Biochemist: The target is a thioesterase from Erysipelothrix sp., with this sequence: MNKAPLHSEFSAKKTVTHKDLASVYGSGKADVFSTPAMISFMEGTCNDWFSQYLDEGYISVGAAIHIRHLRPTPEGMEVTCIAKYVGMEDNLHKFETRVYDETQLIGDGYQLRGVVHKQKFEHTTKEKLEHRDY

The starting design is a 68-residue minibinder: DEVFQEVEITLKSAFYDGDPEDVAKNVADDFIEEYGDDAELKSMEYDEEENRVYLEYGNYRFRITFID

Backbone model:
Amino acid sequence: MNKAPLHSEFSAKKTVTHKDLASVYGSGKADVFSTPAMISFMEGTCNDWFSQYLDEGYISVGAAIHIRHLRPTPEGMEVTCIAKYVGMEDNLHKFETRVYDETQLIGDGYQLRGVVHKQKFEHTTKEKLEHRDY
Amino acid sequence: DEVFQEVEITLKSAFYDGDPEDVAKNVADDFIEEYGDDAELKSMEYDEEENRVYLEYGNYRFRITFID
């Protein structure tokens, strides 16, 4: 296993903002914390923590996301992501996450992240702009 | 070298108006807007028995399941 300590638990907090709402994202009509925004929060929590253990020039990228979004949360409420690094699965790094609003668990699941060389990955991705089709 | 994005989401039906296919497409579109740049929908299939929509956008594979 790399430098990241197995079974480390870490967390992040944020406030649900207007741009995080389902009505703004278009995924729903309600003014509640959107599923895409919750996923972004979960990924960011793991990415920010994991980055401190990666060699210079390397980043992690999301490869798989397996989550449940179980409860609605209004704009202005604080949400907390609690995450745990649980090791590797098929050359990918696995993280378990739980998200709470101020009252209850609102979502949970796990994600797999791959480690890539940043410049190589960005170069390969930008090559798609050269080969776009309609 | 290629990284696939597998996205499995379980949603409660009560939070969403519309047919599963429409709701799932909206959720996936919003995800792609945030993460997937200009990835476009390649396929969509609804499995009525599992109440699950399968969508593919570029390198992203979505499996969105609706529960009561």

How does it sit on the target?

Structural biologist: It has no reliably predicted position, so there are no contacts to describe. All the structures and outcomes we discuss are computed, and none has been checked by experiment. Each variant is made from the incumbent, the best design so far, and compared with it.

Biochemist: What comes of changing the binder's glutamate 6 to arginine and threonine 10 to serine?

Structural biologist: The predicted effect is neutral. Both replacements lie in the first strand, one reversing a charge and the other removing a methyl group. The binder's position remains uncertain, and the starting design stays.

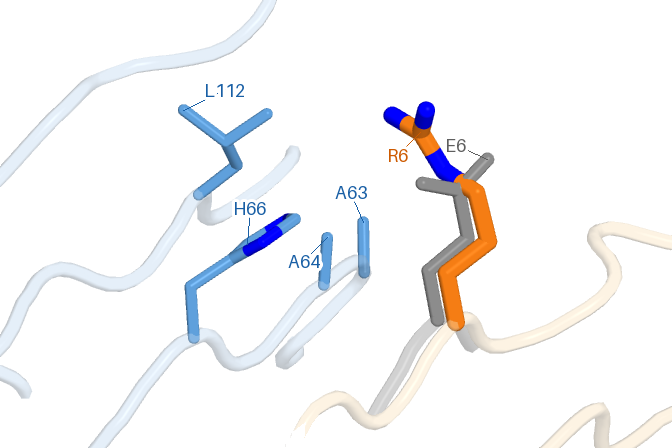
Glutamate 6 to arginine, with the old side chain in gray, the new one in orange, and target residues including Ala63, Ala64 and His66 in blue. In every panel, a dashed line is a polar contact in that particular model; only those that persist from model to model count as bonds in the text.

Biochemist: And glutamate 8 to glutamine with glutamate 34 to glutamine?

Structural biologist: This variant roughly matches the incumbent in silico and is not kept. It does take up a defined position: Gln8, in the first strand, makes backbone hydrogen bonds with target Ile65 and Ile67, and both rests against and hydrogen-bonds to target His66. Gln34, in the binder's helix, grazes target Pro36, Ala37 and Ser40. Why these contacts bring no gain is unclear.

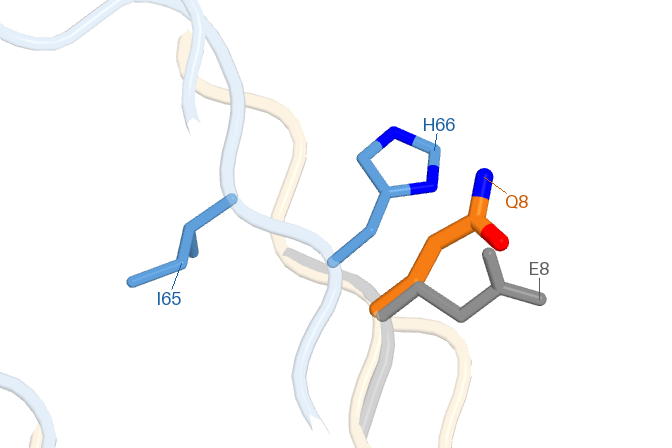
Glutamate 8 to glutamine, beside target Ile65 and His66.

Biochemist: What about aspartate 30 to leucine?

Structural biologist: It is neither a better nor a poorer predicted binder. Trading a charge on the helix for a hydrophobic group leaves the placement unresolved, and the starting design stands.

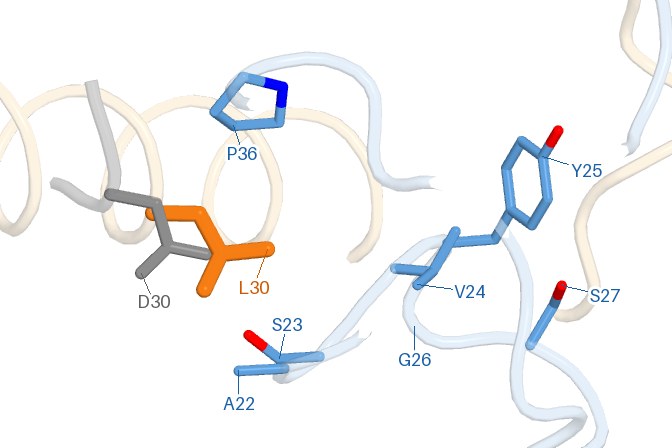
Aspartate 30 to leucine, with target Ser23, Tyr25 and Pro36.

Biochemist: Aspartate 1 to glutamate, together with glutamine 5 to leucine?

Structural biologist: That is a far better predicted binder, and it becomes the incumbent. The binder now has a defined position, with Leu5 of its first strand lying against target Ala63, Ala64 and Ile65. This nonpolar stretch of strand plausibly suits leucine better than a polar amide. Binder Glu1 makes no consistent contact, so Leu5 is the likelier cause, although the replacements are not separated.

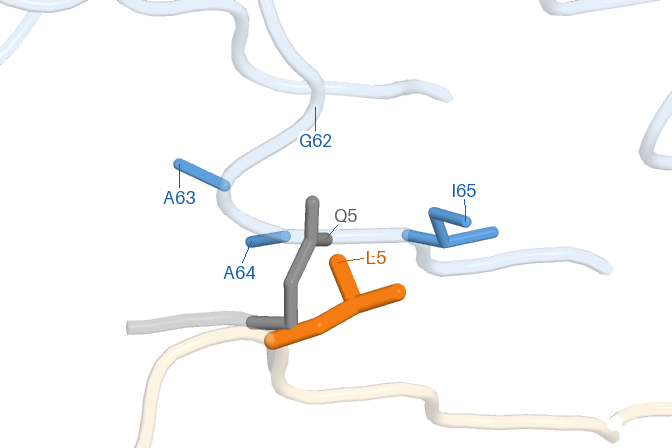
Glutamine 5 to leucine, with target Gly62, Ala63, Ala64 and Ile65.

Biochemist: How about glutamate 6 to leucine, leucine 11 to histidine, tyrosine 16 to serine and phenylalanine 31 to tyrosine?

Structural biologist: The predicted effect is strongly negative, so none is kept. In the incumbent, Glu6 pairs its backbone with target Ala63 and Ile65, Leu11 rests on target Thr35, and loop residue Tyr16 brushes that same threonine. From the helix, Phe31 meets target Pro36, Ile39 and Ile65. The variant can no longer be placed reliably. Adding polarity at binder positions 11 and 31 may spoil their packing, but this variant cannot assign the blame.

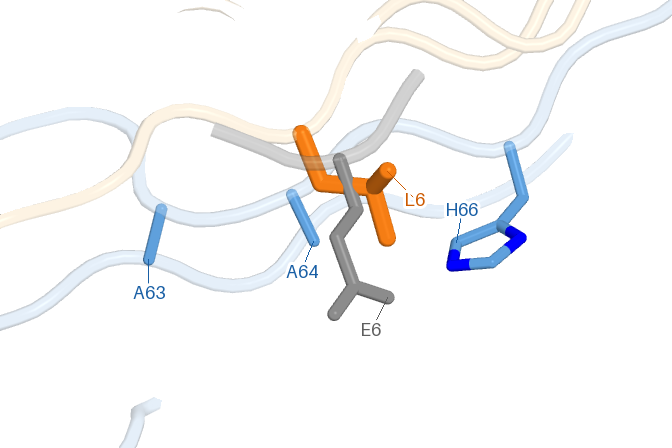
Glutamate 6 to leucine, near target Ala63, Ala64 and His66.

Biochemist: What does leucine 11 to lysine do?

Structural biologist: It underperforms by a wide margin in silico and is dropped. Leu11, in the first strand, sits against target Thr35, whereas with lysine the whole binder loses its defined position. I infer that this spot needs nonpolar packing and copes badly with a charge. That would also fit the result for the variant carrying histidine here.

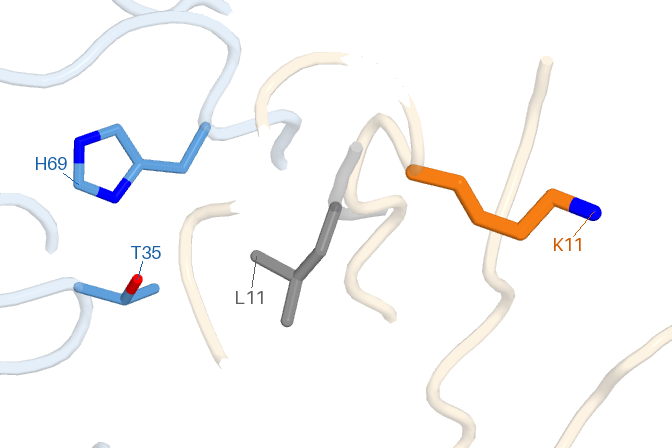
Leucine 11 to lysine, overlaid on the earlier design's pose, with target Thr35 and His69.

Biochemist: And glutamate 34 to leucine?

Structural biologist: The predicted effect is positive, giving a new incumbent. On the helix, Glu34 lies against target Pro36 and Ser40, while Leu34 meets target Pro36 and Ala37. Proline and alanine offer a nonpolar surface, which probably suits leucine better than glutamate or the glutamine seen earlier. The gain comes even though binder Phe31 loses touch with target Ile65.

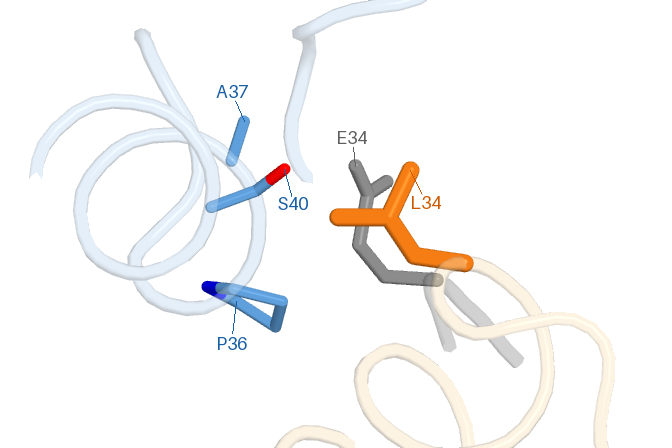
Glutamate 34 to leucine, beside target Pro36, Ala37 and Ser40.

Biochemist: What about glutamate 6 to leucine by itself?

Structural biologist: It performs about the same in silico, so Glu6 stays. Either residue touches target Ala64 and forms backbone hydrogen bonds with target Ala63 and Ile65. Such strand pairing uses main-chain atoms, which may explain the tolerance. It also suggests that the earlier loss involving this replacement came from its companions.

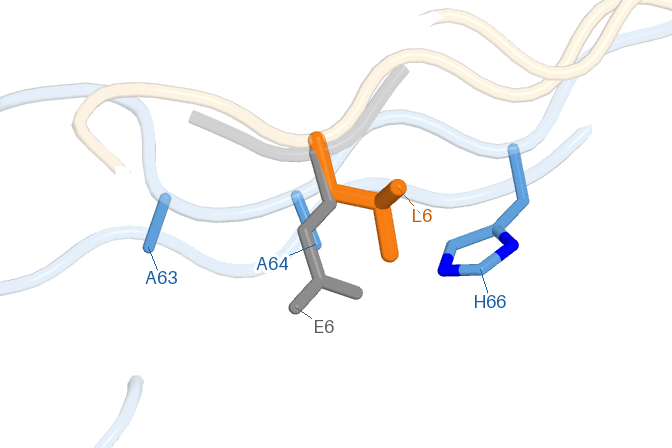
Glutamate 6 to leucine, with target Ala63, Ala64 and His66.

Biochemist: Valine 3 to tyrosine, plus lysine 12 to valine?

Structural biologist: This variant outperforms the incumbent in silico and takes its place. Lys12, in the first strand, leans on target Leu70 but brings a positive charge close to target Arg71. Val12 keeps the leucine contact without that repulsion. At binder loop position 3, neither residue has a consistent contact at this stage. Charge relief is thus a reasonable explanation, though it is not isolated.

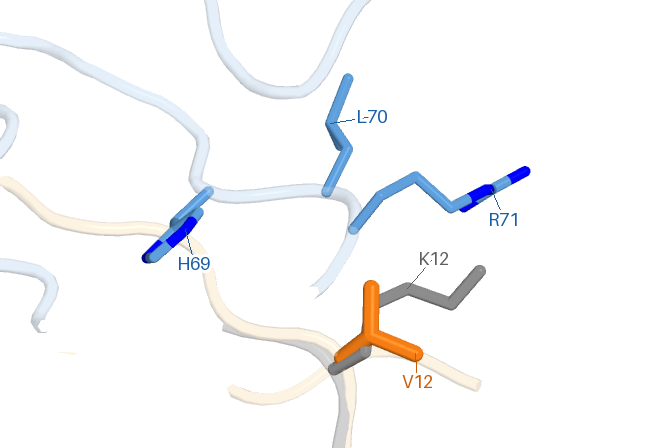
Lysine 12 to valine, near target His69, Leu70 and Arg71.

Biochemist: What happens with tyrosine 16 to glutamate and aspartate 30 to glutamate?

Structural biologist: The result is a much poorer predicted binder, and it is discarded. Binder position 16 trades glancing contacts with target Thr35 and His69 for equally faint ones with target Ala22, Gly28, Lys29 and Ala30. On the helix, Asp30 touches target Ser23 and hydrogen-bonds to its backbone, while Glu30 lies against target Tyr25 and Pro36. Binder Phe15 also gains contact with target His69. Losing the hydrogen bond or swapping a ring for a charge could be costly; I cannot say which matters.

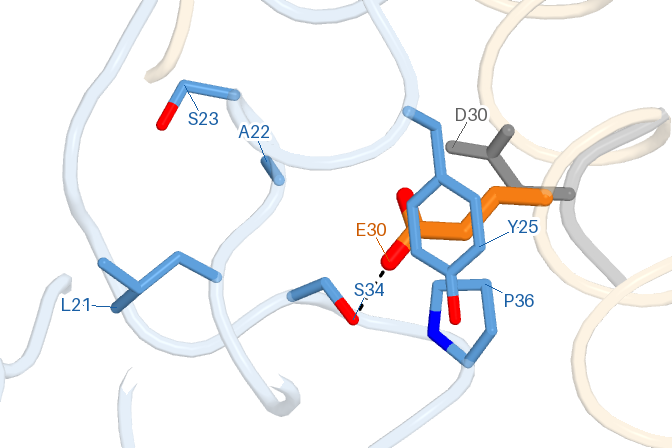
Aspartate 30 to glutamate, with target Ser23, Tyr25 and Pro36.

Biochemist: And threonine 10 to isoleucine?

Structural biologist: The predicted effect is negligible, and the incumbent remains. Both residues pair through the backbone with target Ile67 and His69 and rest against target Arg68. Both are also beta-branched, a shape that suits strands, so they probably do the same job.

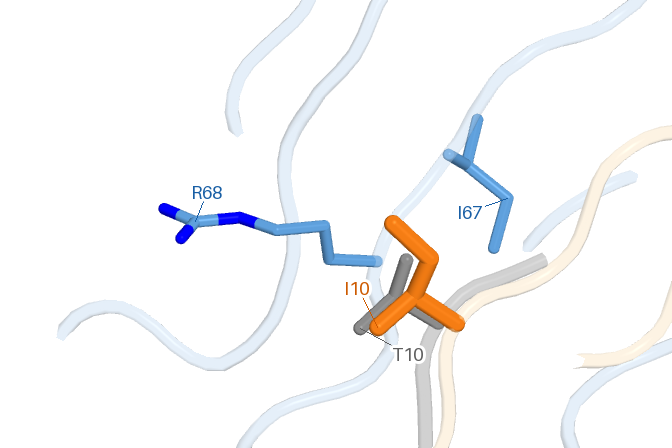
Threonine 10 to isoleucine, beside target Ile67 and Arg68.

Biochemist: How about leucine 5 to phenylalanine with tyrosine 60 to tryptophan?

Structural biologist: That pair underperforms in silico and is not carried forward. Phe5 keeps the leucine's contacts with target Gly62, Ala63 and Ile65 and adds Ala64. Elsewhere, binder Phe31 gains target Thr35, but binder Ile9 loses target Ile67. The larger ring may disturb how the strand sits. Position 60, in the binder's fourth strand, has no lasting target contact either way, though an effect of the tryptophan cannot be excluded.

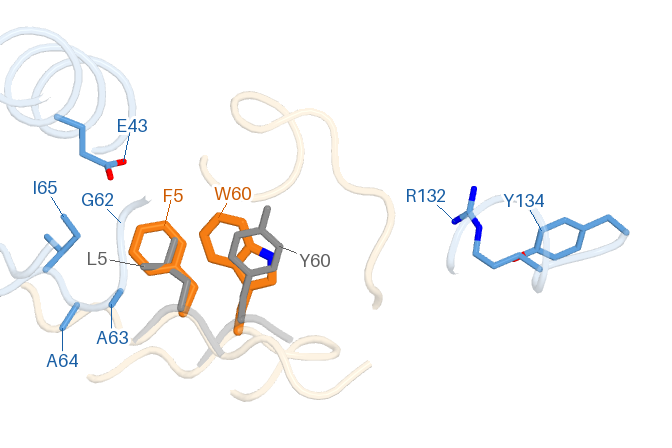
Leucine 5 to phenylalanine and tyrosine 60 to tryptophan, with target residues including Gly62, Ala63, Ala64 and Ile65.

Biochemist: Phenylalanine 4 to tyrosine?

Structural biologist: It is a comparable predicted binder, so Phe4 is retained. This loop residue only skims target Ala63, and tyrosine skims target Gly62 as well, so the hydroxyl seems to have little to offer. Binder Asp30 loses its hydrogen bond to target Ser23 without evident cost.

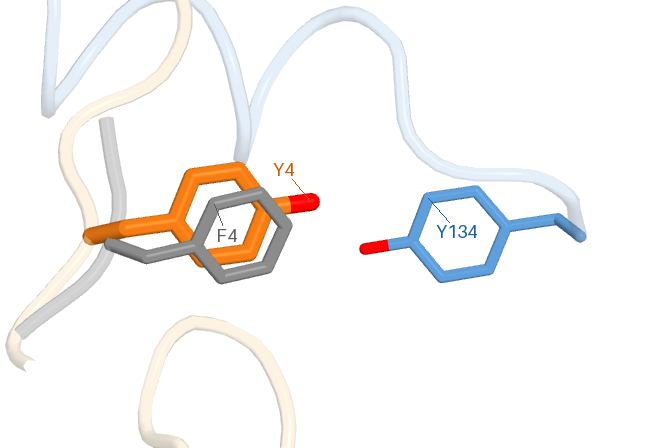
Phenylalanine 4 to tyrosine, with target Tyr134.

Biochemist: What about leucine 5 to methionine and glutamate 6 to aspartate?

Structural biologist: Together their predicted effect is neutral, and neither is adopted. Met5 still meets target Gly62 and Ile65, though no longer Ala63, and Asp6 preserves the backbone pairing with target Ala63 and Ile65. A flexible hydrophobic side chain appears to be an adequate substitute for leucine.

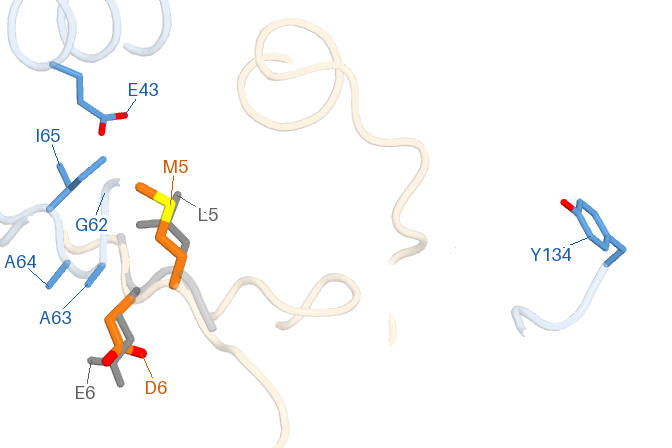
Leucine 5 to methionine and glutamate 6 to aspartate, near target Gly62, Ala63, Ala64 and Ile65.

Biochemist: And phenylalanine 15 to tyrosine, valine 27 to isoleucine, aspartate 30 to glutamate and tyrosine 35 to lysine?

Structural biologist: This is a better predicted binder and becomes the incumbent. In the loop, Tyr15 keeps the phenylalanine's contact with target Pro72. On the helix, Ile27 settles against target Pro36, where valine only brushes target Thr35 and Pro36. Glu30 also meets that proline, giving up the aspartate's contact and hydrogen bond with target Ser23. Tyr35 touches target Ser40 and Glu43 and hydrogen-bonds to the latter, whereas Lys35 forms a salt bridge with that glutamate.

The binder shifts, and its Phe31 regains target Ile65. Fuller packing and charge pairing may both help, but no single replacement can take the credit. Glu30 also appears in an earlier losing variant, so that loss probably reflects Glu16 or the combination.

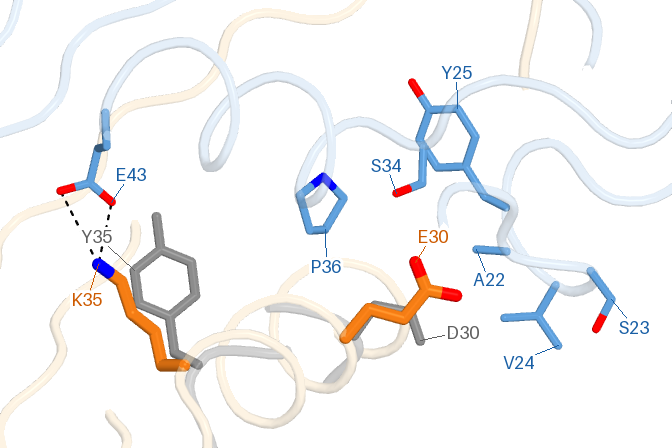
Aspartate 30 to glutamate and tyrosine 35 to lysine, with target residues including Ser23, Pro36 and Glu43.

Biochemist: What comes of valine 12 to threonine with asparagine 59 to leucine?

Structural biologist: The variant is about level in silico, so the incumbent holds. Thr12 keeps the valine's contact with target Leu70 and adds hydrogen bonds to the backbones of target His69 and Leu70. Binder Ala14 reaches target Arg71, and binder Tyr15 meets target Val32 and bonds to the backbone of target Phe33. However, binder Glu2 and Val7 lose target Lys128 and Ile65 respectively, so gains at one end of the strand may offset losses at the other. Binder loop position 59 grazes target Lys128 either way.

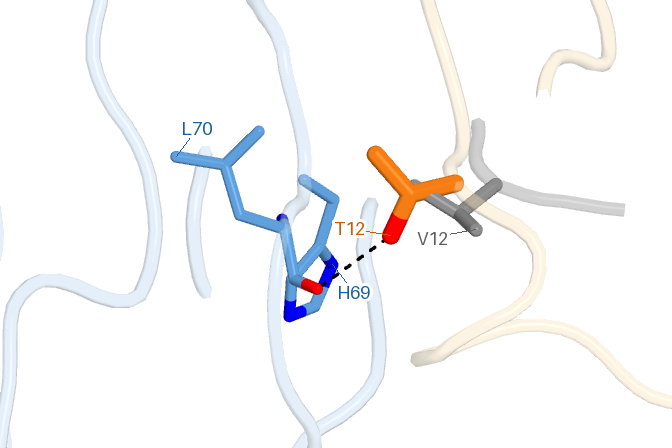
Valine 12 to threonine, beside target His69 and Leu70.

Biochemist: Which design is best overall?

Structural biologist: The one carrying Glu1, Tyr3, Leu5, Val12, Tyr15, Ile27, Glu30, Leu34 and Lys35. It is a far better predicted binder than the start, and its interface is modelled with confidence. Its sequence is: EEYFLEVEITLVSAYYDGDPEDVAKNIADEFIELKGDDAELKSMEYDEEENRVYLEYGNYRFRITFID

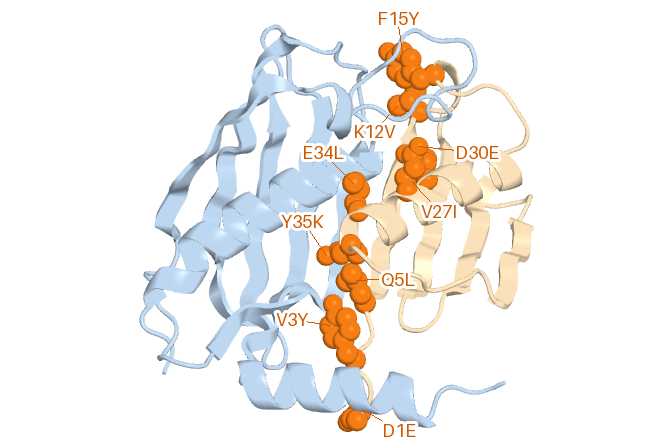
The final complex, with the target in pale blue, the binder in pale orange, and side chains that differ from the start as orange spheres.

Biochemist: So what does this target want from a binder?

Structural biologist: The predictions favor a strand that pairs with the target's own, through backbone hydrogen bonds from binder positions 6, 8 and 10 to target Ala63, Ile65, Ile67 and His69. Side chains at 6 and 10 seem fairly interchangeable. Around that pairing, the predictions favor nonpolar binder residues: leucine or methionine at 5 against target Gly62 and Ile65, Ile9 against target Thr35, Ile39 and Ile67, and Leu11 on target Thr35. Position 12 does well with uncharged valine or threonine beside target Leu70. In the final model, aromatic residues flank the strand, with Tyr3 now against target Val61 and Phe121 and Tyr15 on target Pro72.

They also favor a helix that covers target Pro36 with Ile27, Glu30, Phe31 and Leu34, and offers Lys35 to target Glu43, though only Leu34 shows its predicted benefit in isolation. The clearest thing to avoid is lysine at binder position 11, and probably other polar residues there. With less certainty, since these come from combined replacements, the predictions argue against a positive charge near target Arg71, a bulky ring at binder position 5 and glutamate at binder position 16.